An asparagine sat at the heart of this binding site, a small polar side chain on a strand with a phenylalanine next door and leucines and tyrosines nearby. It belonged to a FimD/PapC C-terminal domain-containing protein from Morganellaceae, and the binder was a nanobody of 117 residues. The structures and every change in binding described here were computed, and none was checked by experiment.

The target, possibly a single domain of the full protein: MKKGYKLLITLKTPDNKEIPLGAKATMGGDTEYLVSNFNTLYFIADKEKGDIRVTWKQDGNMQQCIIRYDITGTLPTNGIYITKLNCQREI

The starting nanobody: QVQLQESGGGLVQPGGSLRLSCAASGSISHIVDNGWYRQAPGKQRELVAAINILDIIKYADSVKGRFTISRDNAKNTVYLQMNSLKPEDTAVYYCTAVELFKNLAYWGQGTQVTVSS

Predicted complex (target, then binder):
Amino acid sequence: MKKGYKLLITLKTPDNKEIPLGAKATMGGDTEYLVSNFNTLYFIADKEKGDIRVTWKQDGNMQQCIIRYDITGTLPTNGIYITKLNCQREI
Amino acid sequence: QVQLQESGGGLVQPGGSLRLSCAASGSISHIVDNGWYRQAPGKQRELVAAINILDIIKYADSVKGRFTISRDNAKNTVYLQMNSLKPEDTAVYYCTAVELFKNLAYWGQGTQVTVSS
């Protein structure tokens, strides 16, 4: 198992809708993480900044948004970087 | 591997109370989110309450002030205390657990709650 930066991200979508439990988050590798209840994402990243793509199915249609995170110079709480980020459509 | 079992459902009069329990069996870590969902006939499943790994709790507006989620990590059990029950609370209630760093979500089989005269 690869160790990295443990992120706890509360996601905010542009339409203020909740992302369904089980939505998938990735940075393009073969590891995907789940979005949990109330738009909560736990993600292990190998860099202090980057783009995370979140995808899910809603009413039969695939949806996606992108989180841009940067924890450079911040300190974790009990080993976890806690932040709130917008998940932007298509940039 | 991990199984969730709900209990505590049943028939209750309006204004009454029920306490739902969700016991986890198998090896489950303490790095989990827990939640309760419900589904009434003909409606979509909706999130009722959740507690995350930091013990932050959120409720749906429709149950706020009447329902309380809690958990006992020593017993691997999550509870939903439901007070001041209304007929519109009638649904099958499901518990969930999400093992966040393992990318695994579990669902229980559901327990029926019926609020009727």

Residues are numbered sequentially along each chain, with no antibody scheme. In the starting model, the nanobody's Y37, L47 and A50 surrounded that asparagine, the target's N37. Its D33 hydrogen-bonded to the target's S36 and Y42, while CDR2 reached the target's L8, F38 and I82, and CDR3 met L21, Y33 and Y42. A script chose the substitutions, applying each set to the current lead, meaning the best design up to that point.

The first variant was G35L, in CDR1, where the glycine only grazed the target's N37. For this variant, binding probably deteriorated a great deal. The complex could not be modelled with confidence, so there were no new contacts to inspect. Glycine has no side chain, and a likely explanation is that leucine needed space the target already occupied. The starting design remained the current lead.

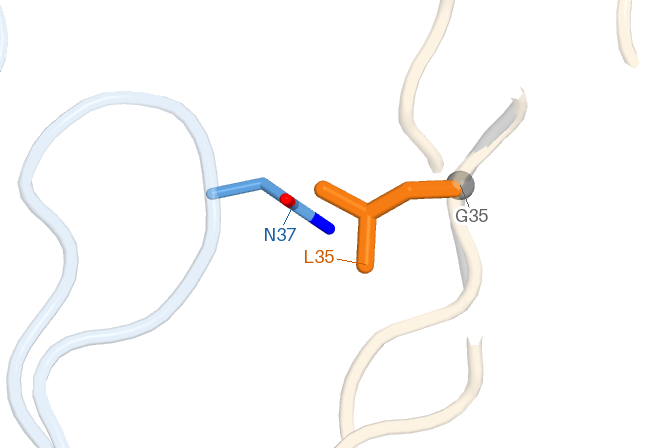
G35L beside the target's N37, overlaid on the earlier design's pose, with the old side chain in gray, the new one in orange and target residues in blue. Dashes in these pictures mark polar contacts in a single prediction; the text goes by what most predictions agree on, which may be fewer bonds.

G35R replaced the same glycine, beside the target's N37, with a long, charged side chain. The predicted strength of binding shrank sharply, and again no reliable pose emerged. Arginine can flex and donate hydrogen bonds, yet it fared as badly as leucine, which suggested that size was the trouble.

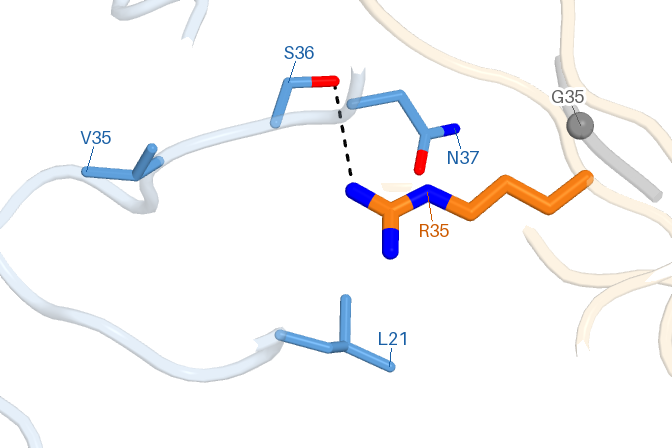
G35R with the target's L21, V35, S36 and N37.

One position earlier, N34D changed an asparagine that had only slight contact with the target's N37. What it produced was essentially unaltered predicted binding. The aspartate stayed just as peripheral, although the nanobody's N103 lost a hydrogen bond to the backbone of the target's L34. A side chain of similar shape, so little involved with the target, could apparently carry a charge at no real cost. The substitution was not kept.

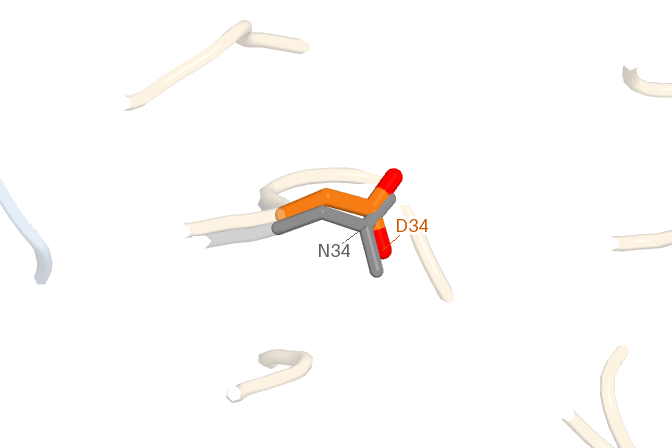
N34D, with no target residue near enough to be drawn.

D33N/G35L paired the leucine beside the target's N37 with an amide in place of the aspartate that bonded to the target's S36 and Y42. With both swapped in, the nanobody ended up a far weaker binder in the prediction, with no trustworthy pose. G35L had done as much alone, so this said little about D33N.

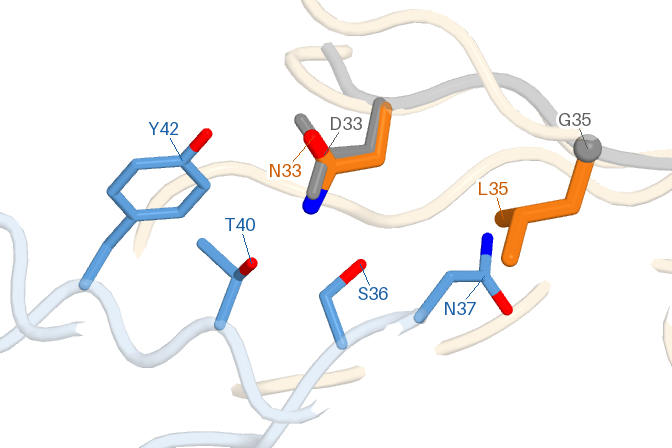
D33N/G35L overlaid on the earlier design's pose, with the target's S36, N37, T40 and Y42.

In CDR3, L100Q altered a leucine that rested against the target's Y42. For this variant, binding probably improved, and it became the current lead. The glutamine still lay against Y42. Elsewhere, the nanobody's D33 gave up its packing on that tyrosine and gained both contact and a hydrogen bond with the target's N37. The nanobody's F101 left the target's I44, and N103 lost its bond to the target's L34 backbone. Glutamine can lean on an aromatic ring while offering a polar tip to water, which may have suited this spot, though the mixed gains and losses gave no single explanation.

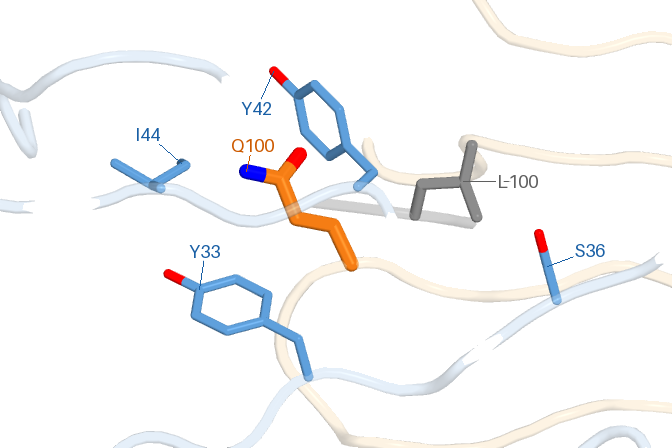
L100Q with the target's Y33, S36, Y42 and I44.

N52D changed a CDR2 asparagine that lightly brushed the target's L8 and T40. The predicted strength of binding grew, and N52D joined L100Q in the current lead. The aspartate was no more engaged than its predecessor, but the nanobody's K58 gained a hydrogen bond to the target's T10. Perhaps the new negative charge helped position that lysine, an indirect effect that the contacts could not establish.

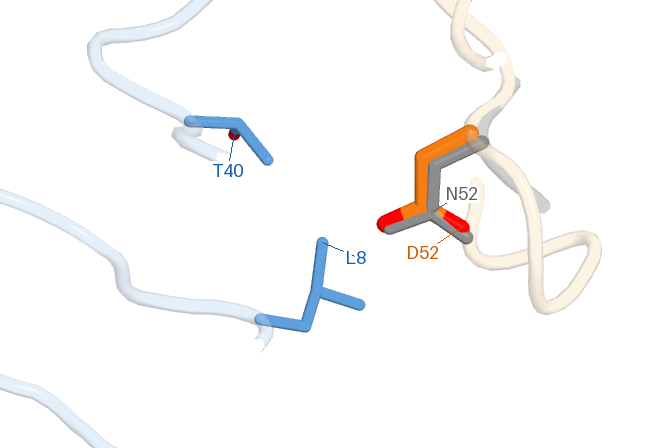
N52D with the target's L8 and T40.

Y59M/A105G combined substitutions in CDR2 and CDR3. The tyrosine had been at the fringe of the target's F38, and the alanine had sat against the target's L21. What the pair produced was much weaker predicted binding. The methionine remained marginal, while the glycine lost L21 and only skimmed the target's L34. The nanobody's T96 also came away from L21, and smaller rearrangements involved its D33, V98 and F101. Lost hydrophobic cover on L21, perhaps with a looser CDR3, was a plausible cause, but this variant could not separate the two substitutions.

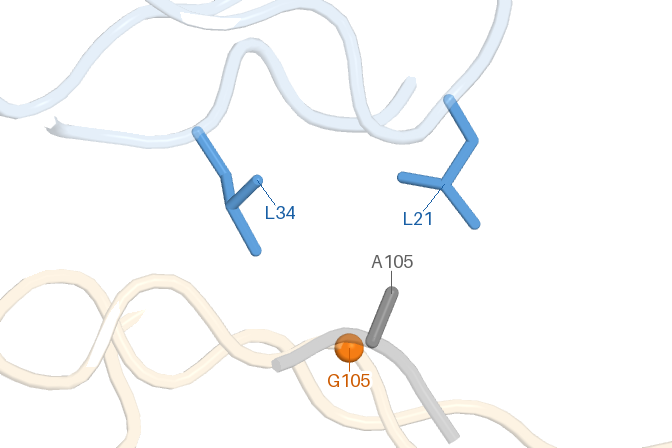
A105G with the target's L21 and L34.

G35Q/L54F changed the glycine beside the target's N37 together with a CDR2 leucine nestled among the target's L8, I80 and I82. Swapping these in left a far weaker predicted binder that could not be placed reliably on the target. Glutamine at position 35 fitted the pattern of crowding suggested by leucine and arginine, so whether the hydrophobic patch could take a phenylalanine stayed unknown.

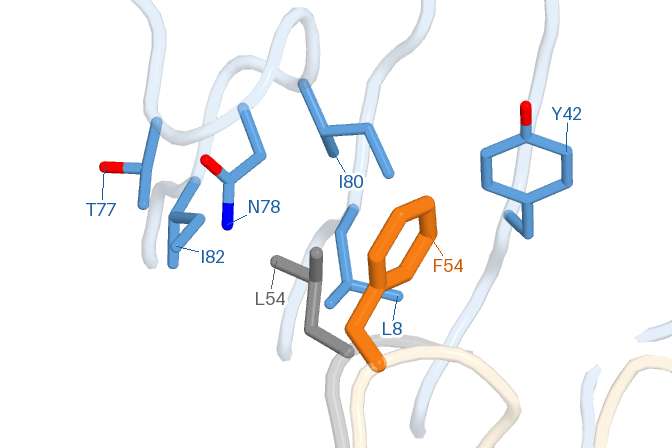
L54F overlaid on the earlier design's pose, with the target's L8, Y42, T77, N78, I80 and I82.

D33E/N34M lengthened two neighbors in CDR1. By now D33 lay against the target's S36 and N37 and hydrogen-bonded to both, while N34 was still only in glancing contact with N37. For this variant, binding probably deteriorated severely, and the model settled on no dependable pose. Glutamate keeps the charge but carries it one carbon farther out, which could have spoiled those bonds. The methionine might equally have disturbed the loop.

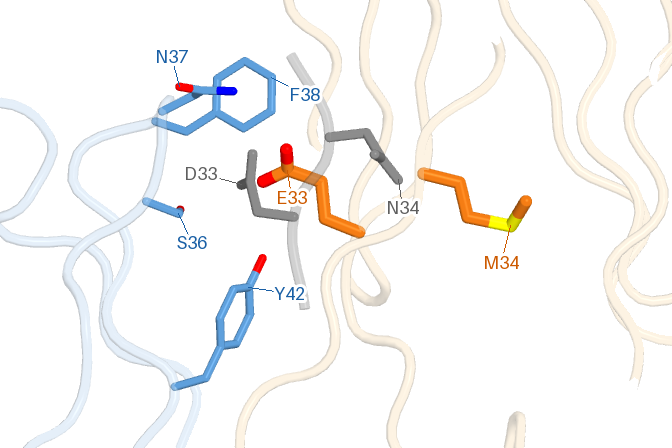
D33E/N34M with the target's S36, N37, F38 and Y42.

K58H replaced the CDR2 lysine that lay along the target's F38 and bonded to its T10. The predicted strength of binding shrank. Histidine kept the F38 contact without the T10 bond, and the nanobody's N103 lost its bond to the target's E32 backbone, although its Y37 gained contact with the target's L21. Histidine is shorter, stiffer and mostly uncharged at neutral pH, so this position may have favored a long, positive side chain.

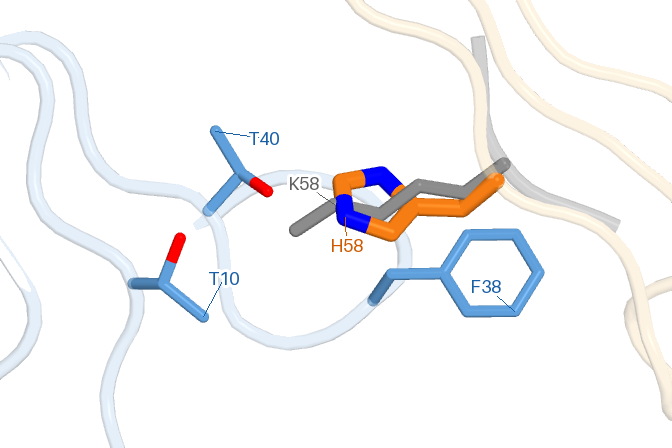
K58H with the target's T10, F38 and T40.

V32I/D33S enlarged a valine touching the target's Y42 and shortened the aspartate bonded to its S36 and N37. What this produced was far weaker predicted binding, with no credible pose. Serine lacks both the reach and the charge of aspartate and may have been unable to keep those bonds, though crowding by the isoleucine could not be excluded.

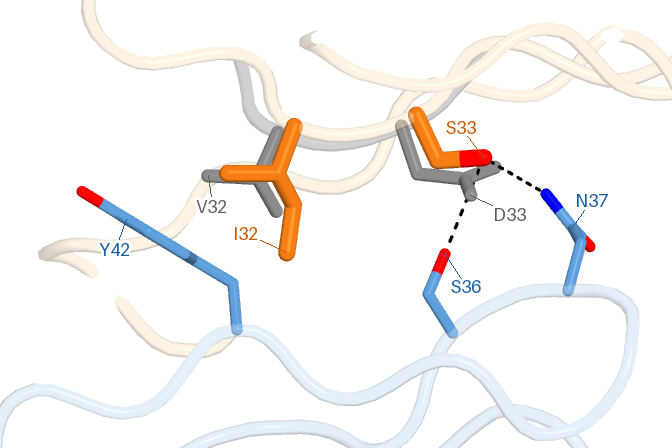
V32I/D33S with the target's S36, N37 and Y42.

L104M/A105V changed a CDR3 leucine at the edge of the target's L34 and the alanine on the target's L21. With these swapped in, the nanobody ended up a stronger predicted binder, and both were carried into the current lead. The methionine stayed peripheral, the valine kept the L21 contact, and the nanobody's Y37 gained contact with L21 too. Fuller hydrophobic cover of that leucine would fit this result and the earlier one with glycine at 105, but neither substitution was tested alone.

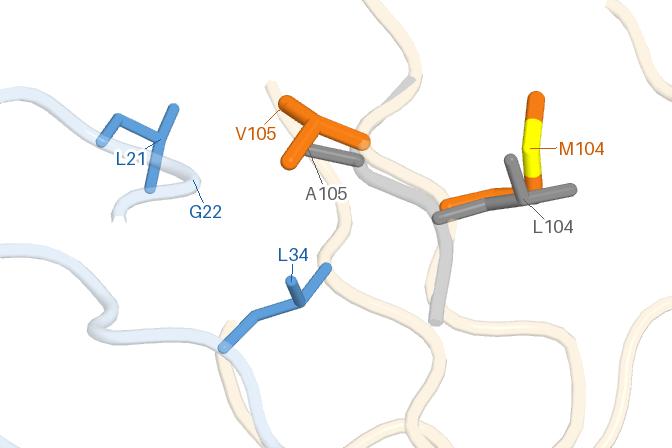
L104M/A105V with the target's L21, G22 and L34.

G35W put the largest side chain of all where glycine skirted the target's N37. For this variant, binding probably deteriorated drastically, and no convincing complex was found. Aliphatic, charged, polar and aromatic replacements had now all appeared in variants that lost the pose, making lack of room the simplest reading.

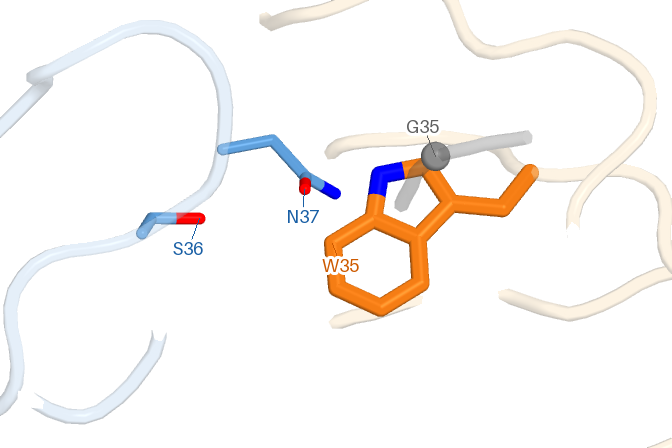
G35W with the target's S36 and N37.

I57G removed a CDR2 side chain that had no consistent contact with the target. The predicted strength of binding persisted at about the same level. Glycine made no lasting contact either, though the neighboring K58 picked up a hydrogen bond to the target's T40. The isoleucine seemed to contribute little, and the current lead stood.

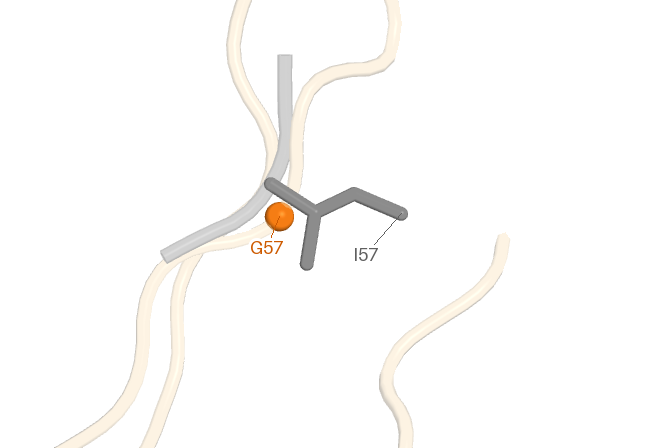
I57G, with no target residue close enough to appear.

K58R exchanged the lysine on the target's F38 and T10 for another basic residue. What it produced was roughly unaltered predicted binding, and it was not adopted. Arginine kept the F38 contact but lost the T10 bond, and the nanobody's D33 lost its bond to the target's S36. Since histidine and arginine both gave up T10, that bond was unlikely to explain the drop with histidine. Length or positive charge was the better candidate.

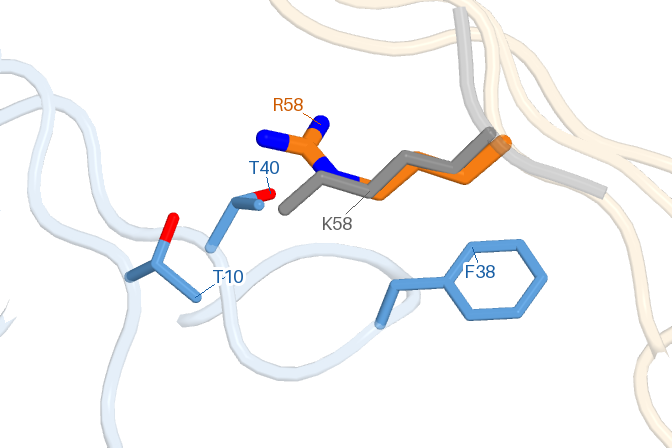
K58R with the target's T10, F38 and T40.

Y59M, this time alone, replaced the tyrosine at the margin of the target's F38. With it swapped in, the nanobody was predicted to bind much like the current lead, which stayed in place. The methionine hardly met F38, and the nanobody's K58 gained a bond to the target's T40. This pointed to A105G as the likelier cause of the earlier pair's large loss, although the background had changed in between.

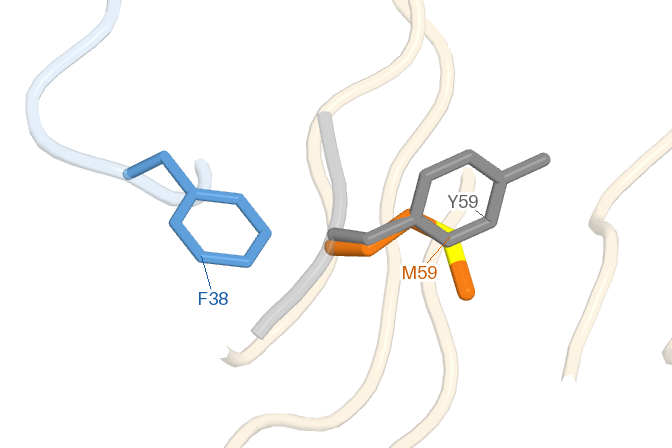
Y59M with the target's F38.

The best design overall was therefore N52D/L100Q/L104M/A105V. It was predicted to bind far better than the start, with moderate confidence in the modelled interface.

Its sequence: QVQLQESGGGLVQPGGSLRLSCAASGSISHIVDNGWYRQAPGKQRELVAAIDILDIIKYADSVKGRFTISRDNAKNTVYLQMNSLKPEDTAVYYCTAVEQFKNMVYWGQGTQVTVSS

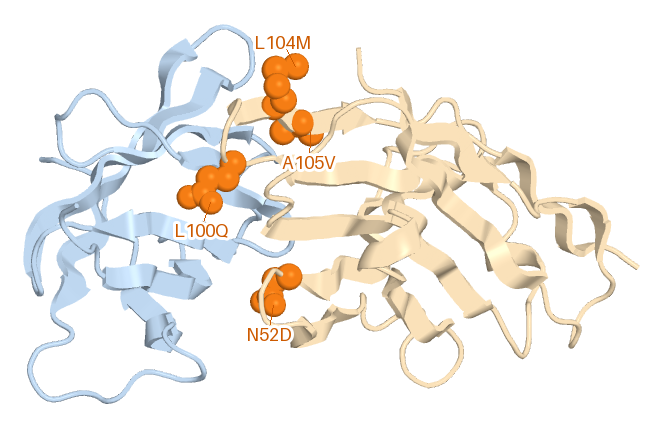
The whole final complex, with the target in pale blue, the nanobody in pale orange and the side chains that differ from the start as orange spheres.

For this target, the predictions favored a close fit around its N37. That meant glycine at nanobody position 35, with Y37, L47 and A50 enclosing the asparagine and D33 bonding to the target's S36 and N37. Every variant with a larger residue at 35 lost the pose. So did every variant that replaced D33, though always alongside another substitution.

Around that center, the models favored nonpolar contact: the nanobody's Y37, T96, V105 and W107 on the target's L21, its L54 on the target's L8, I80 and I82, and its V32 and I53 on the target's Y42. They preferred glutamine to leucine at nanobody position 100, aspartate to asparagine at 52, and lysine or arginine to histidine at 58, beside the target's F38. Positions 34, 57 and 59 each tolerated the single substitution tried there. The changes the predictions most discouraged were adding bulk at 35 and, less certainly, disturbing D33 or stripping the side chain from 105.